Editing a minibinder against a Spo0E family phosphatase

The target was an aspartyl-phosphate phosphatase of the Spo0E family.

Target sequence: MTTALTYDACLEKIESLREKMIHAAAKHGMSHPLVLDYSQELDRAHNLAMMHNNNQGKNKPLKEAFEF

Starting binder: PSIVRKLLEIALELLRETTKVTEKNADRLEEPMEKFEDFIEEIEDEDELDEEEIEAAKKFARSVLRRIKRFLRRLKKQ

Predicted structure:
Amino acid sequence: MTTALTYDACLEKIESLREKMIHAAAKHGMSHPLVLDYSQELDRAHNLAMMHNNNQGKNKPLKEAFEF
Amino acid sequence: PSIVRKLLEIALELLRETTKVTEKNADRLEEPMEKFEDFIEEIEDEDELDEEEIEAAKKFARSVLRRIKRFLRRLKKQ
Repeated sequence: MTTALTYDACLEKIESLREKMIHAAAKHGMSHPLVLDYSQELDRAHNLAMMHNNNQGKNKPLKEAFEF
Repeated sequence: PSIVRKLLEIALELLRETTKVTEKNADRLEEPMEKFEDFIEEIEDEDELDEEEIEAAKKFARSVLRRIKRFLRRLKKQ
């Protein structure tokens, strides 16, 4: 799928990846490449969910989360 | 459930909760995050058979907390 996900689709993807990651870690161990792959997909889905304007900040309240 | 599973489940639940916060209610994550940090610190794993797995799960949990803290800090600057 090459199009950007809607906010609701991002949330569904996050929930799916959460379950897949837990399952893969239990089956293969925390260091397995599948666990890493799922965590990277999860980061991307989380970024997209934060970029959707679901908060009433000024412009883009969530996608600009500050690093420490 | 195992310690590894608990670390994953809590970290991933906190991450999901960040999708639900706004500027007005973000502070509700502070207490759960503090309790999770305490939980990570209290795990005694030096002589456990699964020490490497537990340390990997702790590392992941800490990376998730860092991600959430960055997000909340940017909310605070608005």

Every structure described here, and every gain, loss or lack of change, was computed rather than measured.

The first mutant carried L15Q, in the binder's first helix, where Leu15 lay against the target's Leu42 and His46. It ranked worse than the starting design. Gln15 made a backbone hydrogen bond to His46 but lost Leu42, suggesting that a polar amide was a poor substitute for leucine at this hydrophobic spot.

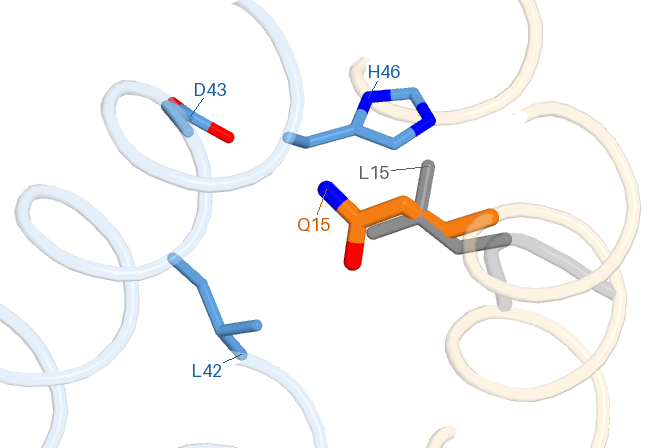
L15Q beside the target's Leu42, Asp43 and His46, with the old side chain in gray, the new one in orange and target residues in blue. Only one of the repeated predictions is pictured each time, with dashes for its possible hydrogen bonds; only those that persist from model to model count as bonds in the text.

R67T changed an arginine in the binder's third helix that formed a salt bridge with the target's Asp43 and hydrogen bonds to His46 and Asn47. The predicted loss was large. Threonine managed only a hydrogen bond to Asp43, probably lacking both the reach and the positive charge to engage this polar cluster.

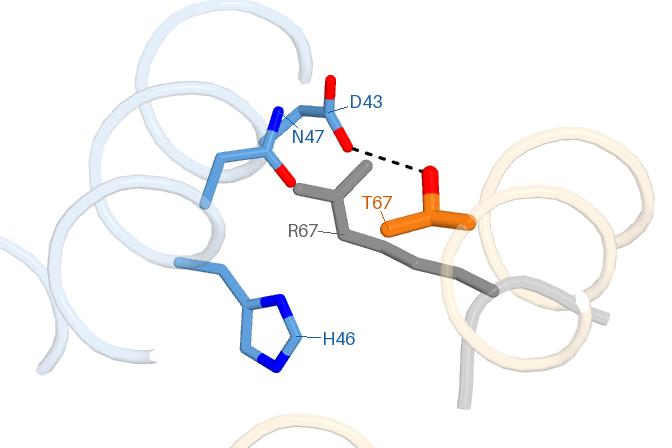
R67T with the target's Asp43, His46 and Asn47.

L12M/R73M replaced the binder's Leu12, which rested on the target's Arg18 and Ile22, and its Arg73, which had no lasting contact. The modelled interface deteriorated. Met12 kept Arg18 and traded Ile22 for Met21 and Leu42, while the binder shifted and its Thr18 lost a hydrogen bond to the target's His46. The shift may explain the result, but neither edit was tested alone.

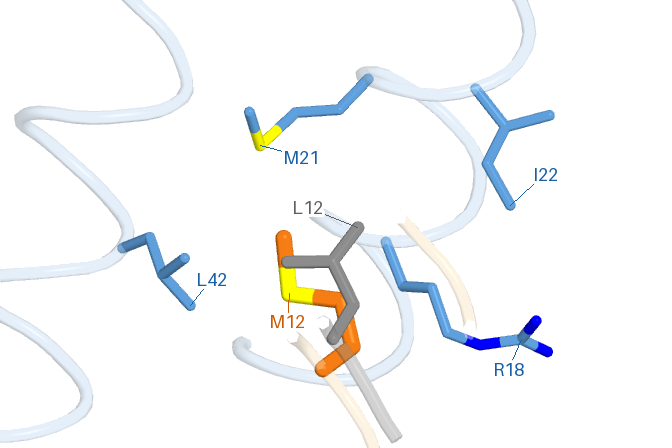
L12M among the target's Arg18, Met21, Ile22 and Leu42.

In T19N/V21P, the binder's original Thr19 touched the target's Leu11 and Met50 and made a backbone hydrogen bond to Tyr7, while Val21, in a binder loop, had no stable partner. This pair ranked far worse. Asn19 lost Met50, Pro21 only grazed the target's Tyr7 and Asn53, and the binder moved. Either the loss of threonine's methyl group or proline's restricted backbone could have been responsible.

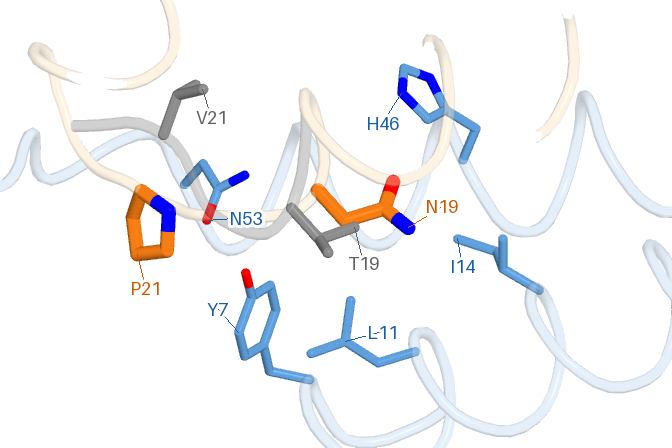
T19N/V21P near the target's Tyr7, Leu11, Ile14, His46 and Asn53, with the old binder superimposed on the new pose.

V21W/R70F put aromatic rings at two binder positions that made no consistent contact. The predicted effect was negative. Trp21 formed a backbone hydrogen bond to the target's Asn53, but the binder's Thr19 came away from the target's Met50. Neither ring found a surface to lie on, so the bulk apparently added little.

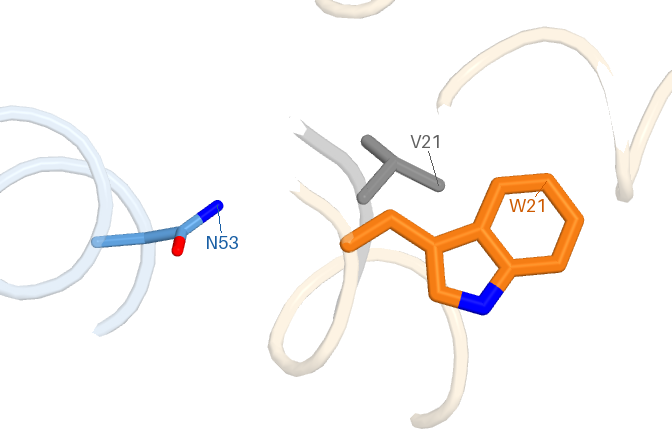
V21W beside the target's Asn53.

R5M, again made on the starting design, replaced a first-helix arginine that touched the target's Ile22. It brought a predicted gain, and this mutant became the working design. Met5 extended across the target's Ile22, Ala25 and Ala26, a nonpolar patch that plausibly suited methionine better than a charged side chain. Elsewhere, the binder's Leu8 reached the target's Met21, and its Glu53 gained a hydrogen bond to the target's Ser31.

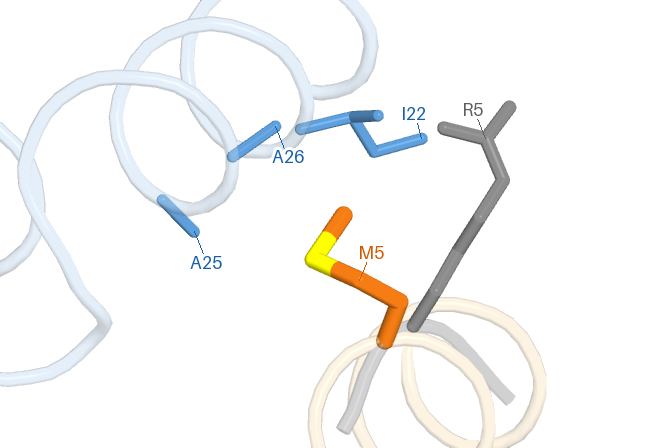
R5M with the target's Ile22, Ala25 and Ala26.

E53D shortened that third-helix glutamate, which sat against Gly29 and Met30 in a target loop and hydrogen-bonded to Ser31 and to the backbone of Met30 and Ser31. The ranking hardly moved, and Glu53 stayed. Aspartate reproduced all these contacts, so either length of acidic side chain seemed to serve.

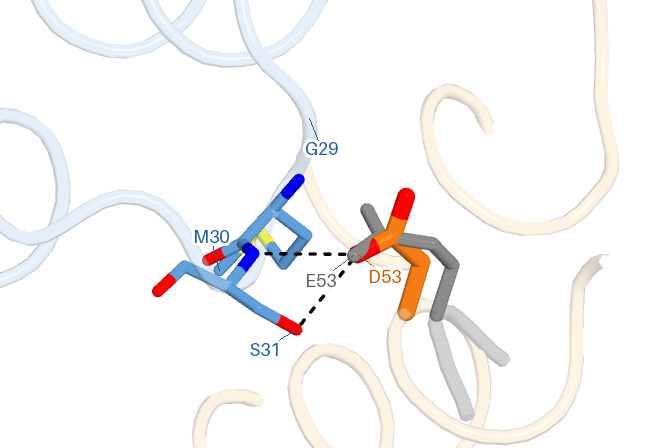
E53D at the target's Gly29, Met30 and Ser31.

L15Q was then tried with Met5 in place, where the binder's Leu15 still touched the target's Leu42 and His46. It was expected to reduce affinity. Glutamine kept both neighbors this time and added a backbone hydrogen bond to His46, but the binder's Arg67 lost its hold on that histidine. Losing Leu42 therefore could not be the whole explanation, and the amide's polarity may have mattered more.

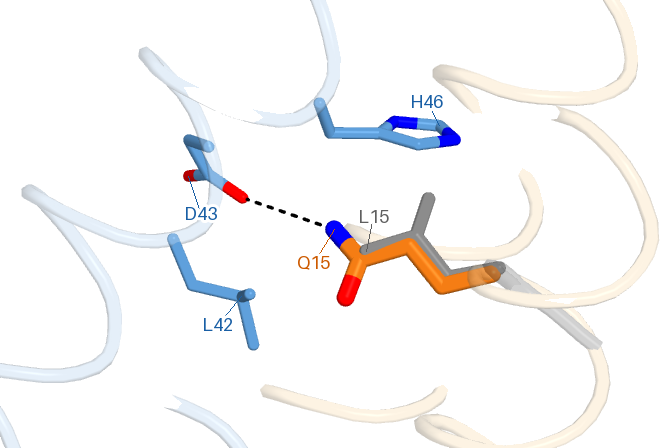
L15Q with the target's Leu42, Asp43 and His46, the old binder overlaid on the new pose.

E23P altered a binder loop glutamate that only brushed the target's Lys58. The predicted effect was neutral, and the edit was not kept. Pro23 made no lasting contact, suggesting that the glutamate had contributed little.

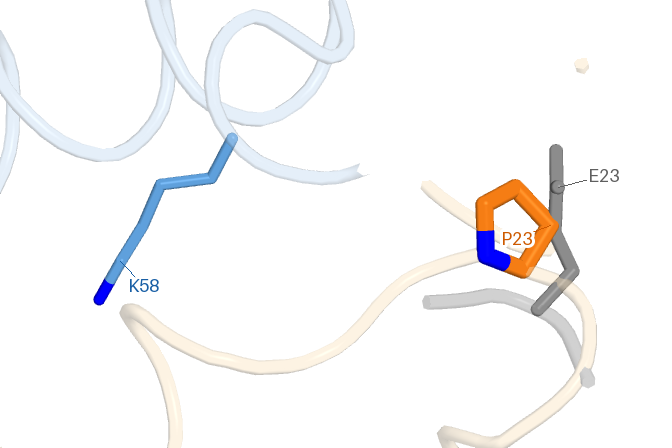
E23P near the target's Lys58.

E53I returned to the binder glutamate that hydrogen-bonded to the target's Met30 and Ser31. The modelled interface deteriorated sharply. Isoleucine, whose side chain cannot form hydrogen bonds, was left with a glancing contact to Met30. The target loop probably needed a polar partner here.

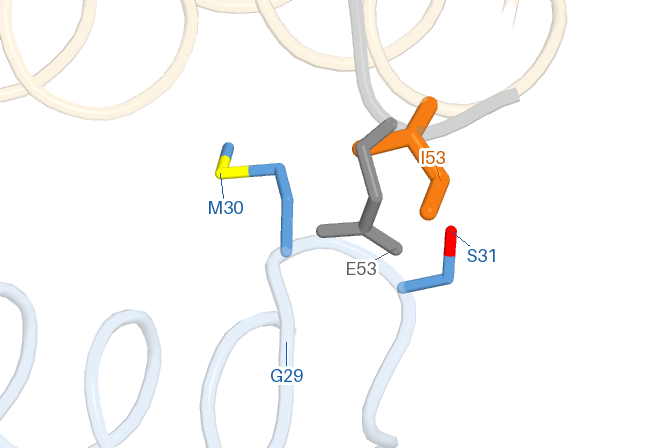
E53I at the target's Gly29, Met30 and Ser31.

E23V put valine in place of the binder glutamate that skimmed the target's Lys58. It ranked about level with the working design, which stayed as it was. Like proline, valine found no regular partner, consistent with a position on the fringe of the interface.

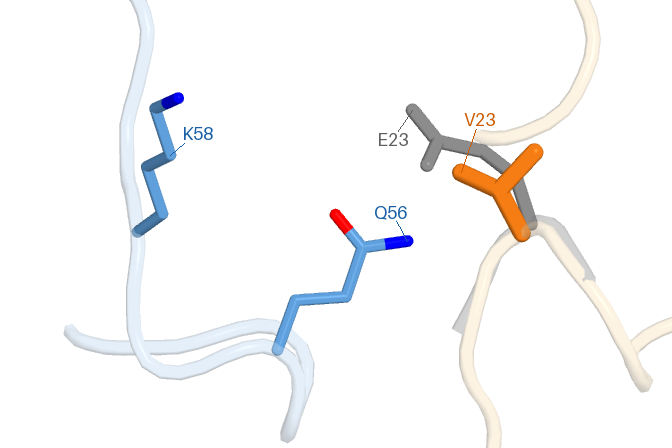
E23V near the target's Gln56 and Lys58.

V4I/F60K changed two binder residues that lay against the target's Met30, with Phe60 also touching Met21 and Ser39. A large predicted loss followed. Lys60 kept Met21, hydrogen-bonded to Ser39 and formed a salt bridge with the target's Asp43, but it left Met30, which Ile4 scarcely reached. The new polar contacts apparently could not replace the hydrophobic packing, though the cost cannot be assigned to either edit alone.

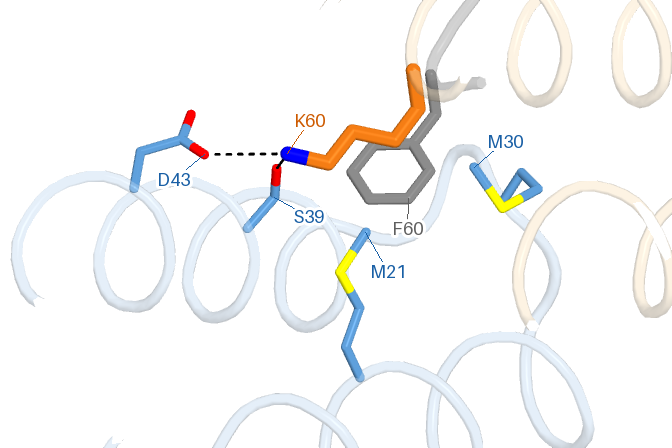
F60K among the target's Met21, Met30, Ser39 and Asp43.

E53W swapped the binder's Glu53, with its hydrogen bonds to the target's Met30 and Ser31, for a large aromatic residue. This was expected to reduce affinity greatly. Tryptophan touched only the target's Gly29 and made none of those bonds. Together with aspartate and isoleucine, it pointed to the carboxylate as the useful feature.

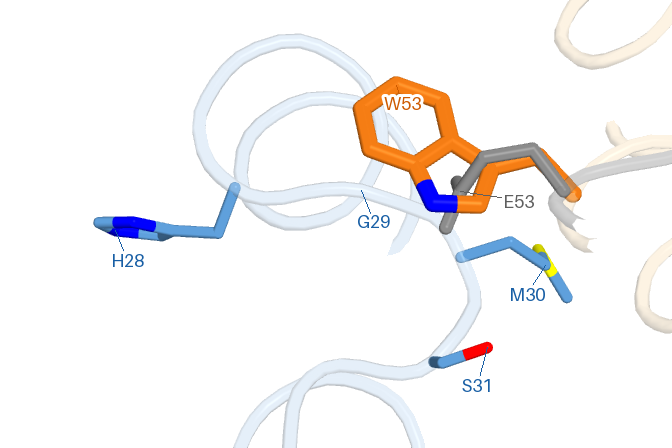
E53W with the target's His28, Gly29, Met30 and Ser31.

R16S/F71E edited both contacting helices. The binder's Arg16 formed a salt bridge with the target's Glu15 but also lay against the positively charged Arg18, while its Phe71 rested on the target's Met50. The modelled interface improved, and both edits joined R5M in the working design. Ser16 hydrogen-bonded to Glu15 and still touched Arg18, and Glu71 kept Met50. Relief of repulsion between the arginines is a plausible reason, although neither edit was isolated.

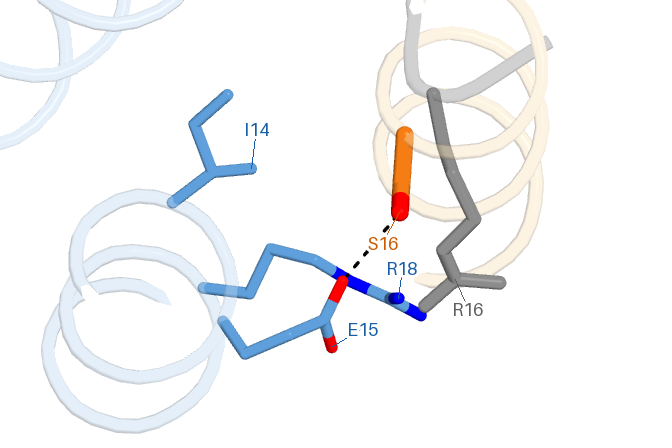
R16S beside the target's Ile14, Glu15 and Arg18.

L15Q/K20E replaced the binder's Leu15, which touched the target's Leu42 and His46 and now made a backbone hydrogen bond to the latter, and its Lys20, which grazed the target's Tyr7 and Asn53. The mutant ranked worse. Gln15 hydrogen-bonded to His46 but lost Leu42, and the binder's Ser16 lost its contacts. Glu20 met the target's Lys60, and other binder residues reached the target's Lys63 and Phe68, but these additions near the target's C-terminus seemingly did not compensate.

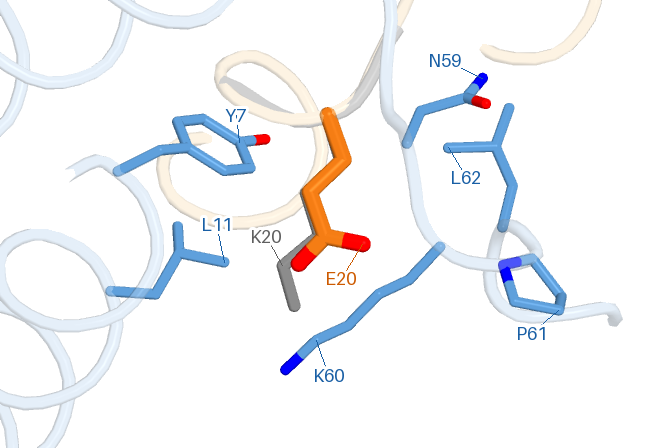
K20E with the target's Tyr7, Leu11 and Asn59 through Leu62, the old binder superimposed on the new pose.

L15Q alone, on the same working design, again removed the leucine that lay on the target's Leu42 and His46. The predicted effect was negative even without K20E. Gln15 touched only His46, and the binder's Thr18 and Glu71 both left the target's Met50. The contacts lost varied between backgrounds, but each result suggested a preference for a hydrophobic side chain here.

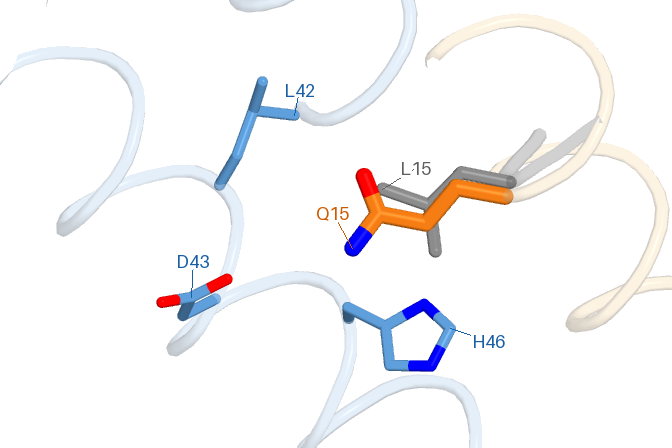
L15Q next to the target's Leu42, Asp43 and His46.

V21A trimmed the binder's loop valine, which by now made a backbone hydrogen bond to the target's Asn53. It ranked far worse. Ala21 only brushed Asn53, and along the binder's first helix Leu15, Ser16 and Thr18 each lost a contact, although others formed. Valine's branched side chain may have helped position the loop, but the contacts do not fully explain so large an effect.

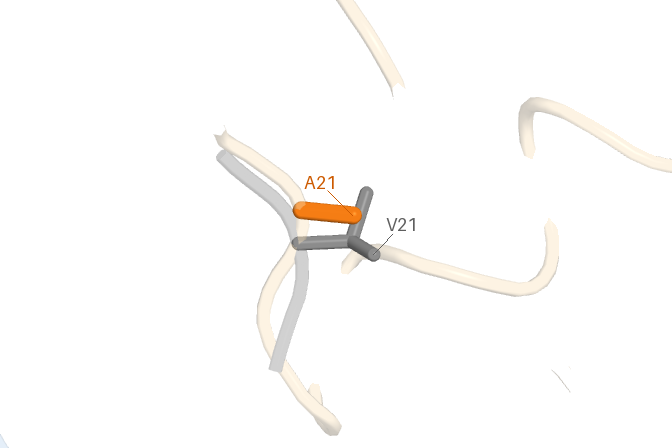
V21A, with no target residue near enough to be drawn.

The best design overall was R5M/R16S/F71E, which ranked better than the start and had a confidently predicted interface.

Final binder: PSIVMKLLEIALELLSETTKVTEKNADRLEEPMEKFEDFIEEIEDEDELDEEEIEAAKKFARSVLRRIKRELRRLKKQ

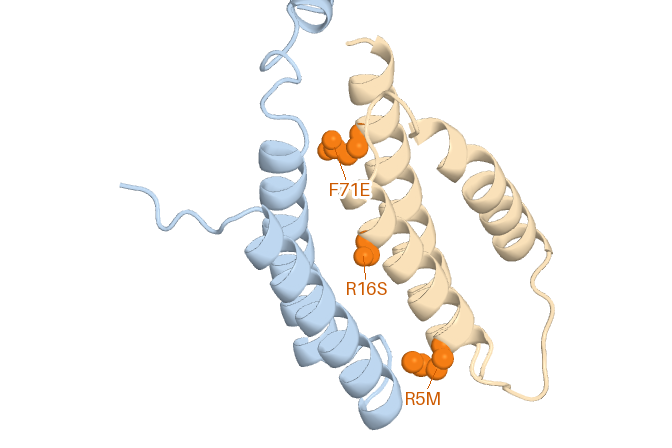
The whole final complex, with the target in pale blue, the binder in pale orange and the side chains that differ from the start as orange spheres.

Against this target, the predictions favor a hydrophobic binder face with specific polar anchors. In the final model, the binder's Val4, Leu8, Leu12 and Phe60 covered the target's Met21, Ile22 and Met30, its Met5 extended that cover to the target's Ala26, and its Leu15 met the target's Leu42 and His46. The favored anchors are glutamate or aspartate at binder position 53, for the backbone of the target's Met30 loop, and arginine at 67, for the target's Asp43 and Asn47. Serine at binder position 16, facing the target's Glu15 and Arg18, was favored together with glutamate at 71.

The predictions argue against glutamine at binder position 15, a hydrophobic residue at 53 and a short, uncharged one at 67, and, less directly, against giving up Phe60 or Thr19. The binder's Glu23 tolerated both replacements tried, whereas its Val21 looks best retained, since every mutant that changed it brought a predicted loss.